Edits to a minibinder against an AMMECR1 domain-containing protein

The target is an AMMECR1 domain-containing protein from Chloroflexota.

Target sequence: MVPALSHEEKTTLLQLARQSLESAVQGGSLPAPDPQRSSPRLRRPGASFVTLTRHGALRGCIGALQASRALEEDVIEHAAAAGLEDFRFPPVQPNELADLRIEVSVLTDPQPLAYHTPDELLRSLRPNTDGVILMSGLHRATFLPQVWEKVPEAELFLDLLCEKAGLPQRAWRRGDLQVLTYQVESFDEGEAGGQA

Starting binder sequence: GLEEFKRNLERIAEATKSPEIRRLAEEAIRILDEYGGDYEETDVYAPLMVNGELIELGPLRLKPSTPEERRLKKRFYETMHELVRKIREQ

Backbone model:
């Protein structure tokens, strides 16, 4: 179990995200982590999402499902991408930067979810809290906690997740799938936004 | 990765009743087939309901290193933006 981020570590990640977003939007180079503000935890591989909101509405959100680089580098890359590469939205413009709020979300390591019956599996899932991984041999898929917003019913959620894994929708009803859950530790810039 | 993203685009093309959505999904696939550059696995939070199927796009972020790859990434982004916009209009 990877420890929770400290207040200083969260502040560092938010500042890196802001610097990266602003540099990218203004056509500059992405920042490098500051060694004096880094920590062993920030240098460990980590998976993150960076979410941008403007006036309370989603403006961009890009992240990784799997850790592949230092958490601090992952946040730098995803902040830039959230501003420029989320194809649901036009690229962020410089005049929007003061209106944006940045949220960083860090995925916890997945943990096995113990269950004996399909009914126990259903009751154990926490909508809007748990990301869910299903595995059976080479079949594997995950849904982030955000998917619950569109699919709040656990039965349908699992049906669709099985389908994403290449399994029959009802496969989870046999009770023999390996299930892992993970959570997302989220923190944002607060009400002042854009504090650099 | 890349193959999962293309498979999800194929699912969109097969599920939709809209010729325009089908065309855009197929164009996105053609661009990815032509793209020979690097990519990384990132995700866009875009769970899309297409004819009763939930199709979540990702994980894919193109990482071009040549002018041709940058042009293909631009076309891909524009095509995907229009695709998602059209799906949401239904």
């Amino acid at each position: 179990m990877v420890p929770a981020l400290s207040h200083e570590e969260k502040t560092t990640l938010l500042q890196l995200a802001r610097q990266s977003l602003e540099s990218a939007v203004q056509g500059g180079s992405l920042p490098a982590p500051d060694p004096q503000r880094s920590s062993p935890r920030l240098r460990r591989p980590g998976a993150s999402f960076v979410t941008l909101t403007r006036h309370g509405a989603l403006r961009g959100c890009i992240g990784a499902l799997q850790a592949s680089r230092a958490l601090e580098e992952d946040v730098i890359e995803h902040a830039a991408a959230a501003g420029l590469e989320d194809f649901r939205f036009p690229p962020v413009q410089p005049n929007e930067l003061a209106d944006l709020r940045i949220e960083v979300s860090v995925l916890t390591d997945p943990q096995p979810l113990a269950y004996h019956t399909p009914d126990e599996l259903l009751r154990s899932l926490r909508p809007n809290t748990d990301g869910v991984i299903l595995m059976s041999g080479l079949h594997r898929a995950t849904f982030l906690p955000q998917v619950w917003e569109k699919v709040p019913e656990a039965e349908l959620f699992l049906d669709l997740l099985c389908e994403k894994a290449g399994l029959p929708q009802r496969a989870w009803r046999r009770g023999d799938l390996q299930v892992l859950t993970y959570q997302v530790e989220s923190f944002d810039e607060g009400e002042a936004g854009g504090q650099a | 990765g890349l193959e999962e993203f293309k498979r999800n685009l194929e699912r969109i093309a097969e599920a939709t009743k809209s010729p325009e959505i089908r065309r855009l999904a197929e164009e996105a696939i053609r661009i990815l087939d032509e793209y020979g550059g690097d990519y990384e696995e990132t995700d866009v939070y875009a769970p899309l309901m297409v004819n009763g199927e939930l199709i979540e796009l990702g994980p894919l972020r193109l990482k071009p290193s040549t002018p041709e790859e940058r042009r293909l990434k631009k076309r891909f982004y524009e095509t995907m933006h229009e695709l998602v916009r059209k799906i949401r209009e239904q």

All structures and binding effects described here are computed, and none is measured.

Variant 1 makes the edits G58R, in strand 3 of the binder, and R85K, in helix 3. Our model estimates that the pair greatly boosts binding over the starting design. Binder G58 has no stable contact with the target, and the arginine replacing it only grazes target F87. Position 85 makes no lasting contact with either side chain. The binder shifts its pose, however: its loop residues T42 and D43 settle against target I62 and A64, respectively, while its E40 approaches the similarly charged target D74. The gain may come from this reseating of the loop, but it cannot be assigned to either edit alone. Both carry forward, and this variant becomes the reference, the best design so far.

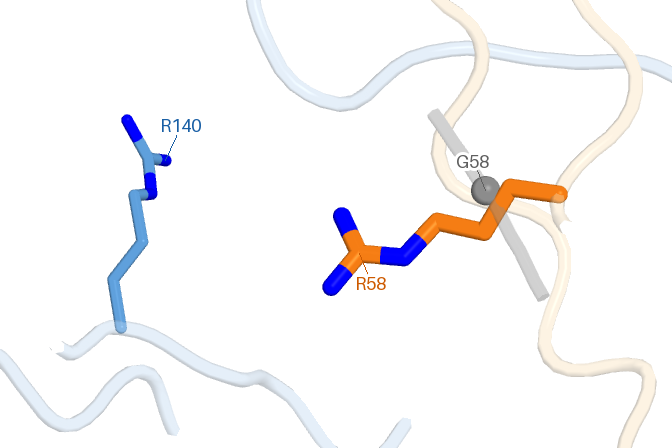
G58R is shown with target R140, with the old side chain in gray, the new one in orange and the target in blue. Each close-up shows one of several predicted models, with close polar atoms joined by dashes; the text goes by what most predictions agree on, which may be fewer bonds.

Variant 2 makes the edit H81Y in helix 3. Applied to this binder, it is predicted to be roughly neutral for binding the target. The histidine hydrogen-bonds to the backbone of target F87 and rests against target F89 and P90. Tyrosine gives up the hydrogen bond, keeps the packing and also reaches target R88. The larger ring plausibly makes up for the lost polar contact. The reference keeps H81.

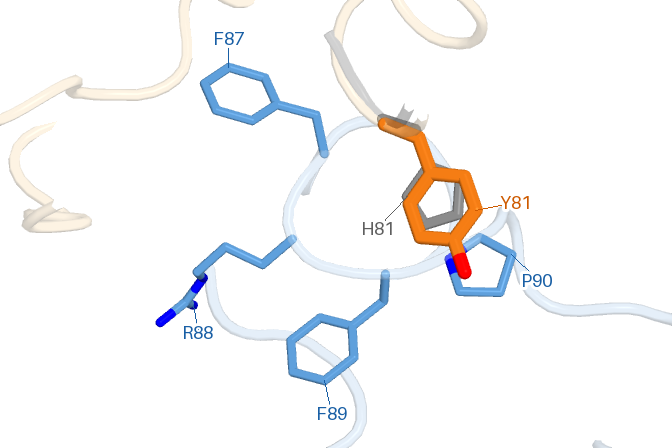
H81Y is shown with target F87, R88, F89 and P90.

Variant 3 combines T42E, in a loop, with R58L, in strand 3. The bottom line is much poorer predicted binding than the reference. Leucine at 58 skims target F87, just as arginine does. Glutamate at 42 keeps the threonine's contact with target I62, adds target G63 and hydrogen-bonds to the backbone of target A64. Next door, though, binder D43 loses its backbone-to-backbone hydrogen bond with target G63 and its packing against A64. Binder E40 also moves away from target D74. A longer, charged side chain at 42 may gain its contacts by dislodging its neighbor, although the two edits are not tested separately. Neither is kept.

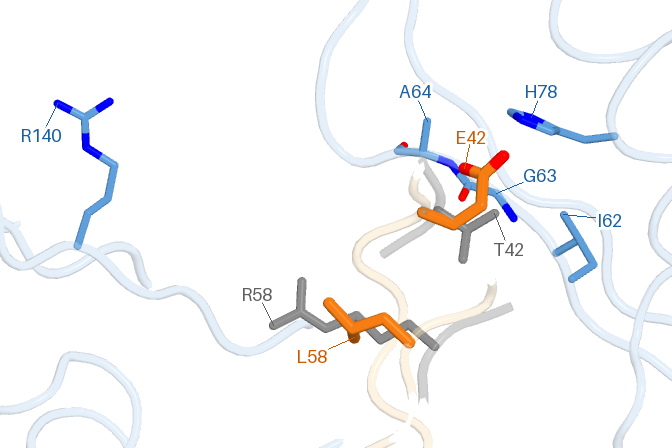
T42E and R58L are shown with target I62, G63, A64, H78 and R140.

Variant 4 evaluates P59L, in the loop after strand 3. This binder is expected to bind more strongly than the reference. Proline sits against target I62 and F87, whereas leucine lies against target D86 and F87. Elsewhere, binder E40 is no longer near the like charge of target D74, and binder Y45 loses contact with target K164. Leucine offers a longer nonpolar side chain and frees the backbone from the proline ring, and either change could improve the fit around target F87. P59L joins G58R and R85K in the new reference.

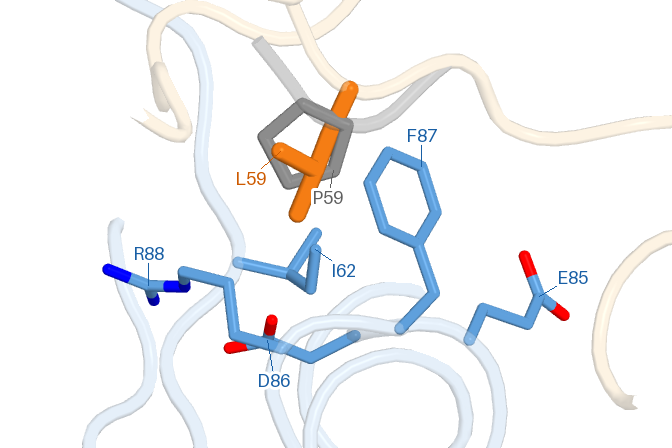
P59L is shown with target I62, E85, D86, F87 and R88.

Variant 5 pairs E40Q, in strand 1, with R61L, in strand 4. Our model estimates that these edits leave binding about unchanged. At binder position 40, a salt bridge with target R69 gives way to hydrogen bonds with target R69 and H78. Binder R61 forms salt bridges with target E77 and E85 but also lies near the positive target R69. Leucine removes both the attraction and the repulsion, stays against target A81 and adds target I62. The gains and losses may offset each other, which suggests that these salt bridges are replaceable. The reference stands.

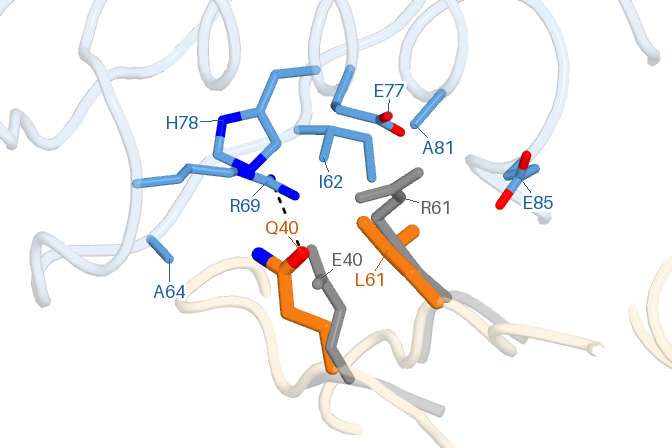
R61L and E40Q are shown with target I62, R69, E77, H78, A81 and E85.

Variant 6 makes the edits V44I, in a loop, and L62R, in strand 4. Together they are predicted to be detrimental to binding the target. Binder V44 nestles against target F49 and I62, and isoleucine keeps both while adding target C61. Binder position 62 only brushes target E85, whether as leucine or arginine, and binder Y77 gains a hydrogen bond to that glutamate. These contacts do not explain the decline, and either edit could be responsible. Both are dropped.

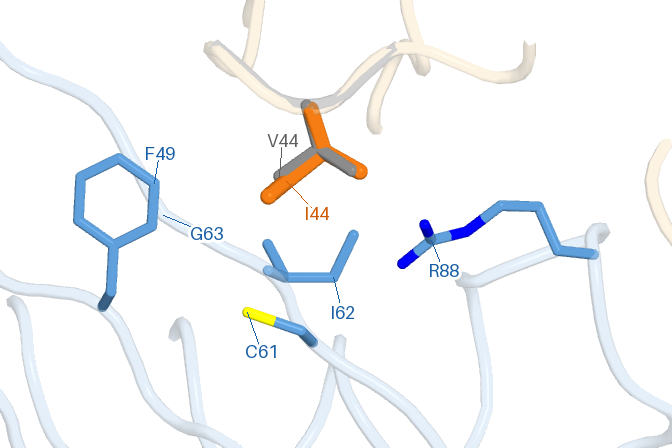
V44I is shown with target F49, C61, I62, G63 and R88.

Variant 7 changes adjacent loop residues with T42S and D43Y. The bottom line is far poorer modelled binding. In the reference, binder D43 pairs its backbone with that of target G63, lies against target A64 and L65, and hydrogen-bonds to the L65 backbone. Tyrosine retains only the packing against L65. Serine at 42, lacking the methyl group of threonine, makes just glancing contact with target I62 and G63. Binder L59 picks up target I62, evidently without making up the difference. The likely cost is the loop's close fit along the target backbone, though the share due to each edit is unknown. Neither carries forward.

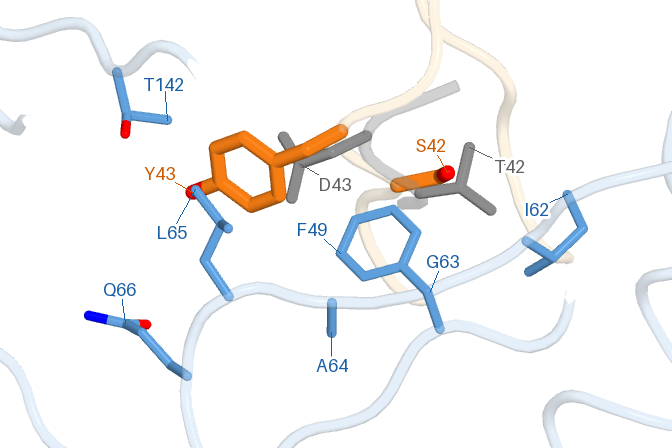
D43Y and T42S are shown with target F49, I62, G63, A64, L65 and Q66.

Variant 8 evaluates D43I alone. This binder is predicted to bind more weakly than the reference. Isoleucine preserves the backbone pairing with target G63 and touches target F49, G63, A64 and L65, but the hydrogen bond to the L65 backbone is gone. Binder V44 also loses target F49, while binder R61 gains contact with target I62 and H78. An exposed stretch of backbone offers polar partners that a hydrocarbon side chain cannot satisfy, so the small, polar aspartate probably suits this spot better than extra nonpolar surface does. D43 stays.

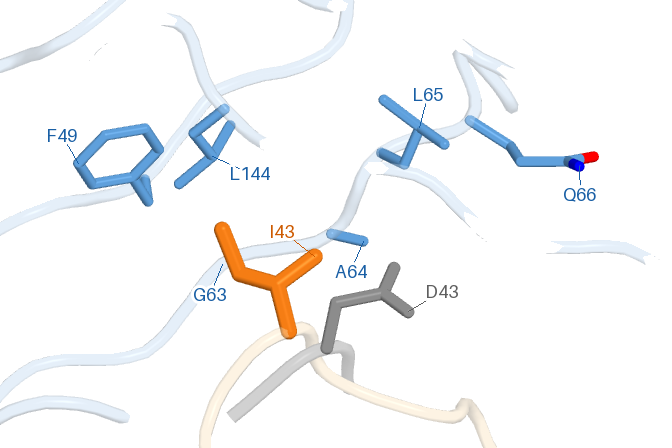
D43I is shown with target F49, G63, A64, L65, Q66 and L144.

Variant 9 combines L57V, in strand 3, with Y77F, in helix 3. Our model estimates essentially no change in binding. Shortening binder L57 to valine leaves it only faintly in touch with target F87. Phenylalanine at 77 keeps the tyrosine's contacts with target E85 and F87 and extends to target D86 and P91. The tyrosine hydroxyl appears dispensable, although a small gain at one position could mask a small loss at the other. The reference is unchanged.

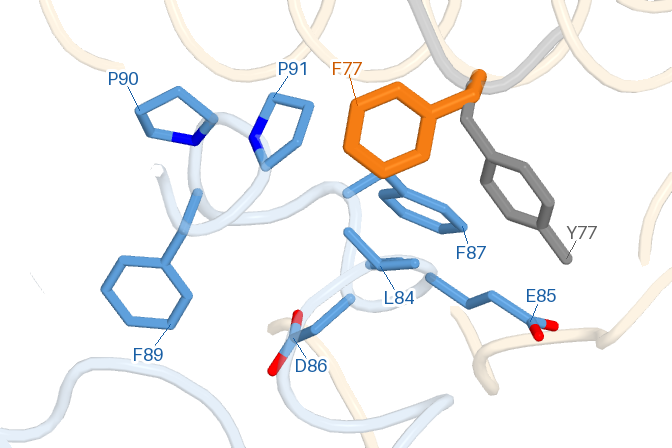
Y77F is shown with target E85, D86, F87 and P91 among the nearby residues.

Variant 10 pairs the loop edit D43F with Y77M in helix 3. Applied to the reference, these edits are predicted to be strongly detrimental to binding. Methionine at 77 still lies against target E85 and F87. Phenylalanine at 43 keeps only a contact with target L65, losing target A64 and the hydrogen bonds to the G63 and L65 backbone. Binder V44 also comes away from target F49. The resemblance to variant 7 suggests that an aromatic ring at 43 is too bulky for the loop to lie close, though neither variant isolates that edit. Both edits are discarded.

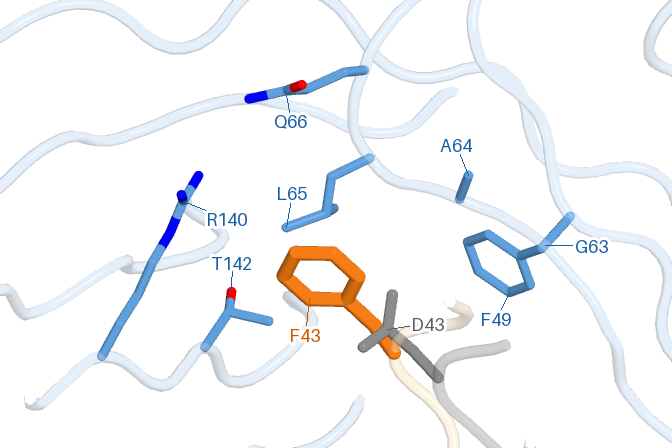
D43F is shown with target F49, G63, A64, L65 and Q66.

Variant 11 makes the single edit Y77N. The bottom line is that predicted binding is largely unaffected. Where the tyrosine ring leans on target E85 and F87, the short asparagine scarcely reaches target L84, E85 and F87. Binder R61 gains packing against target E85, and binder L57 loses its contact with target F87. Since removing the ring costs so little, position 77 seems to contribute less than its contacts imply. The reference keeps Y77.

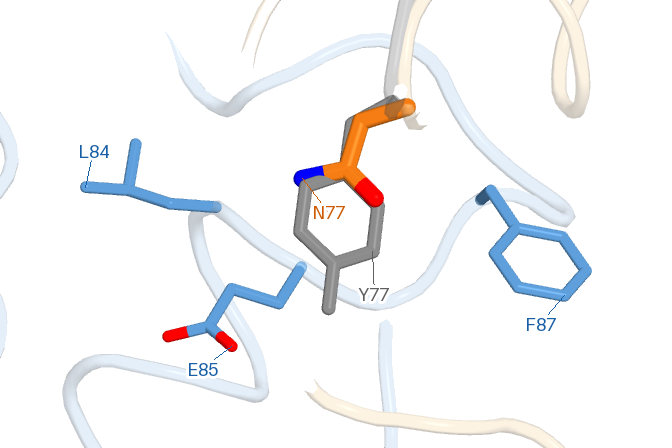
Y77N is shown with target L84, E85 and F87.

Variant 12 evaluates the loop edit L59I together with E68K in helix 3. This binder is expected to bind about as strongly as the reference. Isoleucine keeps the leucine's contacts with target D86 and F87 and adds target I62 and R88. Binder position 68 has no persistent contact with the target in either charge state. A branched nonpolar side chain of the same size appears to serve equally well at 59, even though it touches more of the target. Neither edit is adopted.

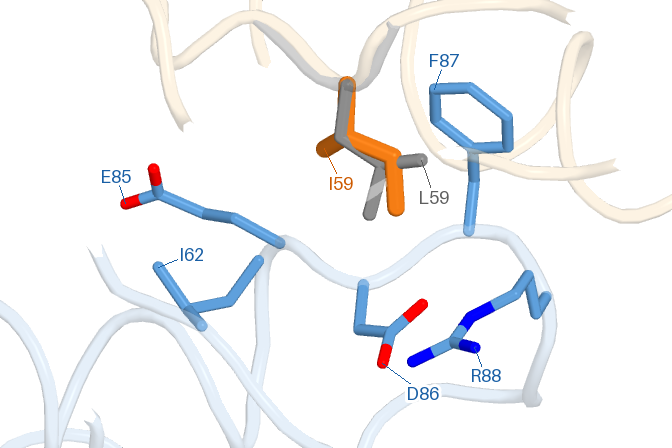
L59I is shown with target I62, E85, D86, F87 and R88.

Variant 13 makes the edit H81I in helix 3. Our model estimates that binding stays about the same. In the current reference, binder H81 hydrogen-bonds to the backbone of target F87 and F89 and rests on F89 and P90. Isoleucine cannot form those bonds with its side chain, but it covers target F87, F89 and P90. This part of the target offers nonpolar rings as well as backbone groups, so packing can apparently stand in for hydrogen bonding. H81 remains.

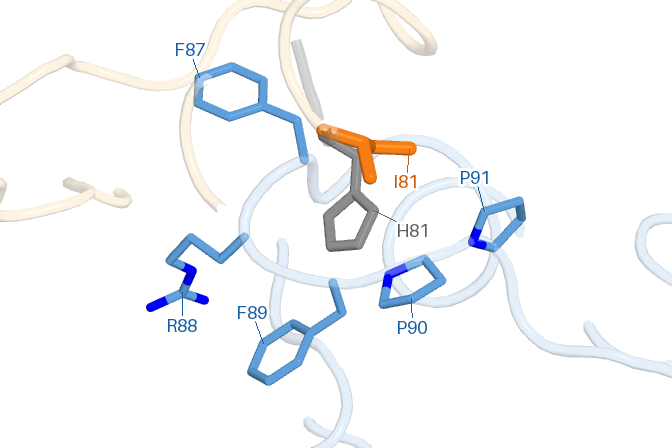
H81I is shown with target F87, R88, F89, P90 and P91.

Variant 14 makes the edit H81R at the same position. In this binder, it is predicted to be close to neutral for binding. Arginine keeps the hydrogen bond to the backbone of target F89 and exchanges the one to F87 for one to L84. Its long side chain runs along target F87, P90 and P91. It seems to offer a comparable mix of hydrogen bonding and packing, with no evident benefit from the charge. The edit is not kept.

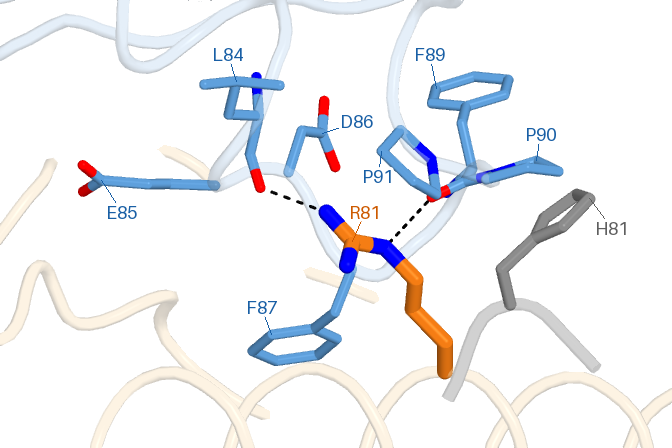
H81R is shown with target L84, F87, F89, P90 and P91.

Variant 15 brings L59I and H81Y together. The bottom line is computed binding about level with the reference. Isoleucine at 59 holds on to target D86 and F87 and adds target I62. Tyrosine at 81 loses the histidine's hydrogen bonds to the target backbone and lies against target R88, F89 and P90. Each edit has already appeared in a neutral variant, and combining them reveals no added benefit. The reference stands.

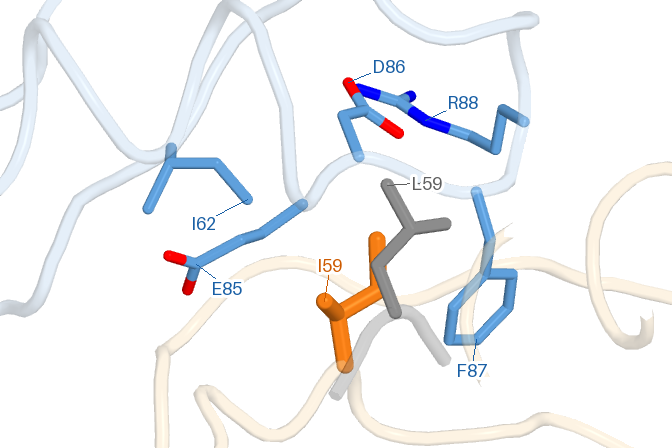
L59I is shown beside target I62, E85, D86, F87 and R88.

Variant 16 evaluates the loop edit L59W with V84M in helix 3. This binder is predicted to bind more weakly than the reference. Tryptophan keeps target F87 but trades target D86 for R88, while methionine at 84 meets target F87 as valine does. Binder F76 gains contact with target F87, and binder Y77 gains a hydrogen bond to target E85. Against that, binder T42, A46 and L57 lose their respective contacts with target I62, R88 and F87. The added bulk may push neighboring parts of the binder off the target, but both edits enlarge a side chain and neither can be singled out. Both are dropped.

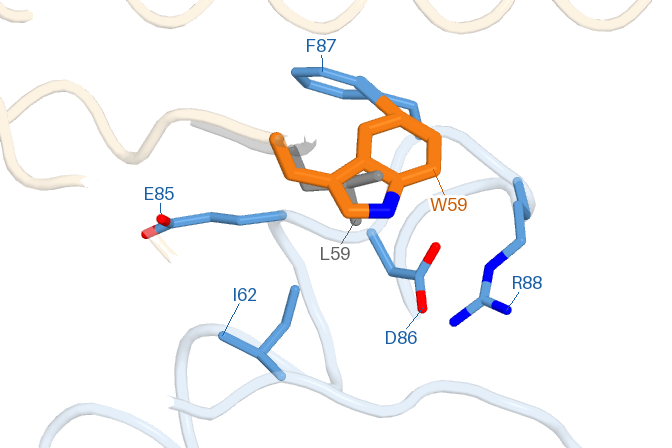
L59W is shown with target I62, E85, D86, F87 and R88.

The best design overall is variant 4, which carries G58R, P59L and R85K. It is predicted to bind far better than the starting design, and its interface is modelled with confidence.

Final binder sequence: GLEEFKRNLERIAEATKSPEIRRLAEEAIRILDEYGGDYEETDVYAPLMVNGELIELRLLRLKPSTPEERRLKKRFYETMHELVKKIREQ

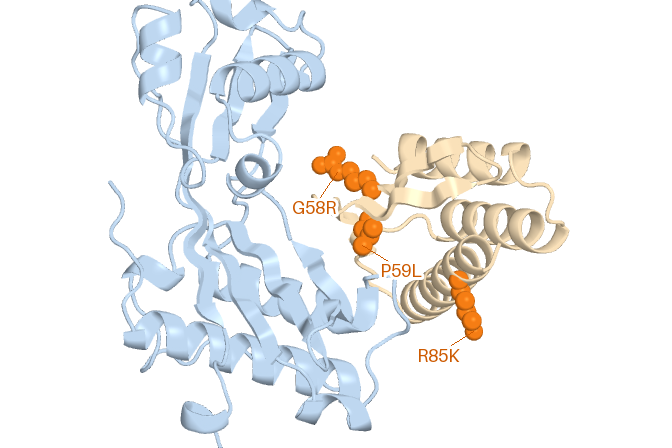
The whole final complex is shown with the target in pale blue, the binder in pale orange and the side chains changed by G58R, P59L and R85K as orange spheres.

The predictions favor a binder that lays a loop closely along target I62 to L65. Here binder T42 meets target I62, binder V44 meets target F49 and I62, and binder D43 hydrogen-bonds to the backbone of target G63 and L65. The clearest preference is for the small, polar aspartate at 43: isoleucine alone lowers predicted binding, and both variants with an aromatic residue there fare much worse. Compact threonine and valine also look safest at 42 and 44, although that evidence comes from paired edits.

The predictions also favor a nonpolar surround for target F87, supplied by binder F5, L57, L59, Y77, M80 and V84. Position 59 does best with a medium-sized aliphatic side chain, either leucine or isoleucine. Binder R58 and K85 are worth keeping as a pair, despite making little direct contact. Other positions are more forgiving: 81 accepts histidine, tyrosine, isoleucine or arginine, and 77 does not need a ring. Binder E40, R61, K63 and K73 form salt bridges with the charged patch of target R69, E77 and E85, but glutamine at 40 together with leucine at 61 does about as well. The changes the predictions argue against are a return to proline at 59, combined extra bulk at 59 and 84, and above all any edit that pulls the binder's 42 to 44 loop away from the target backbone.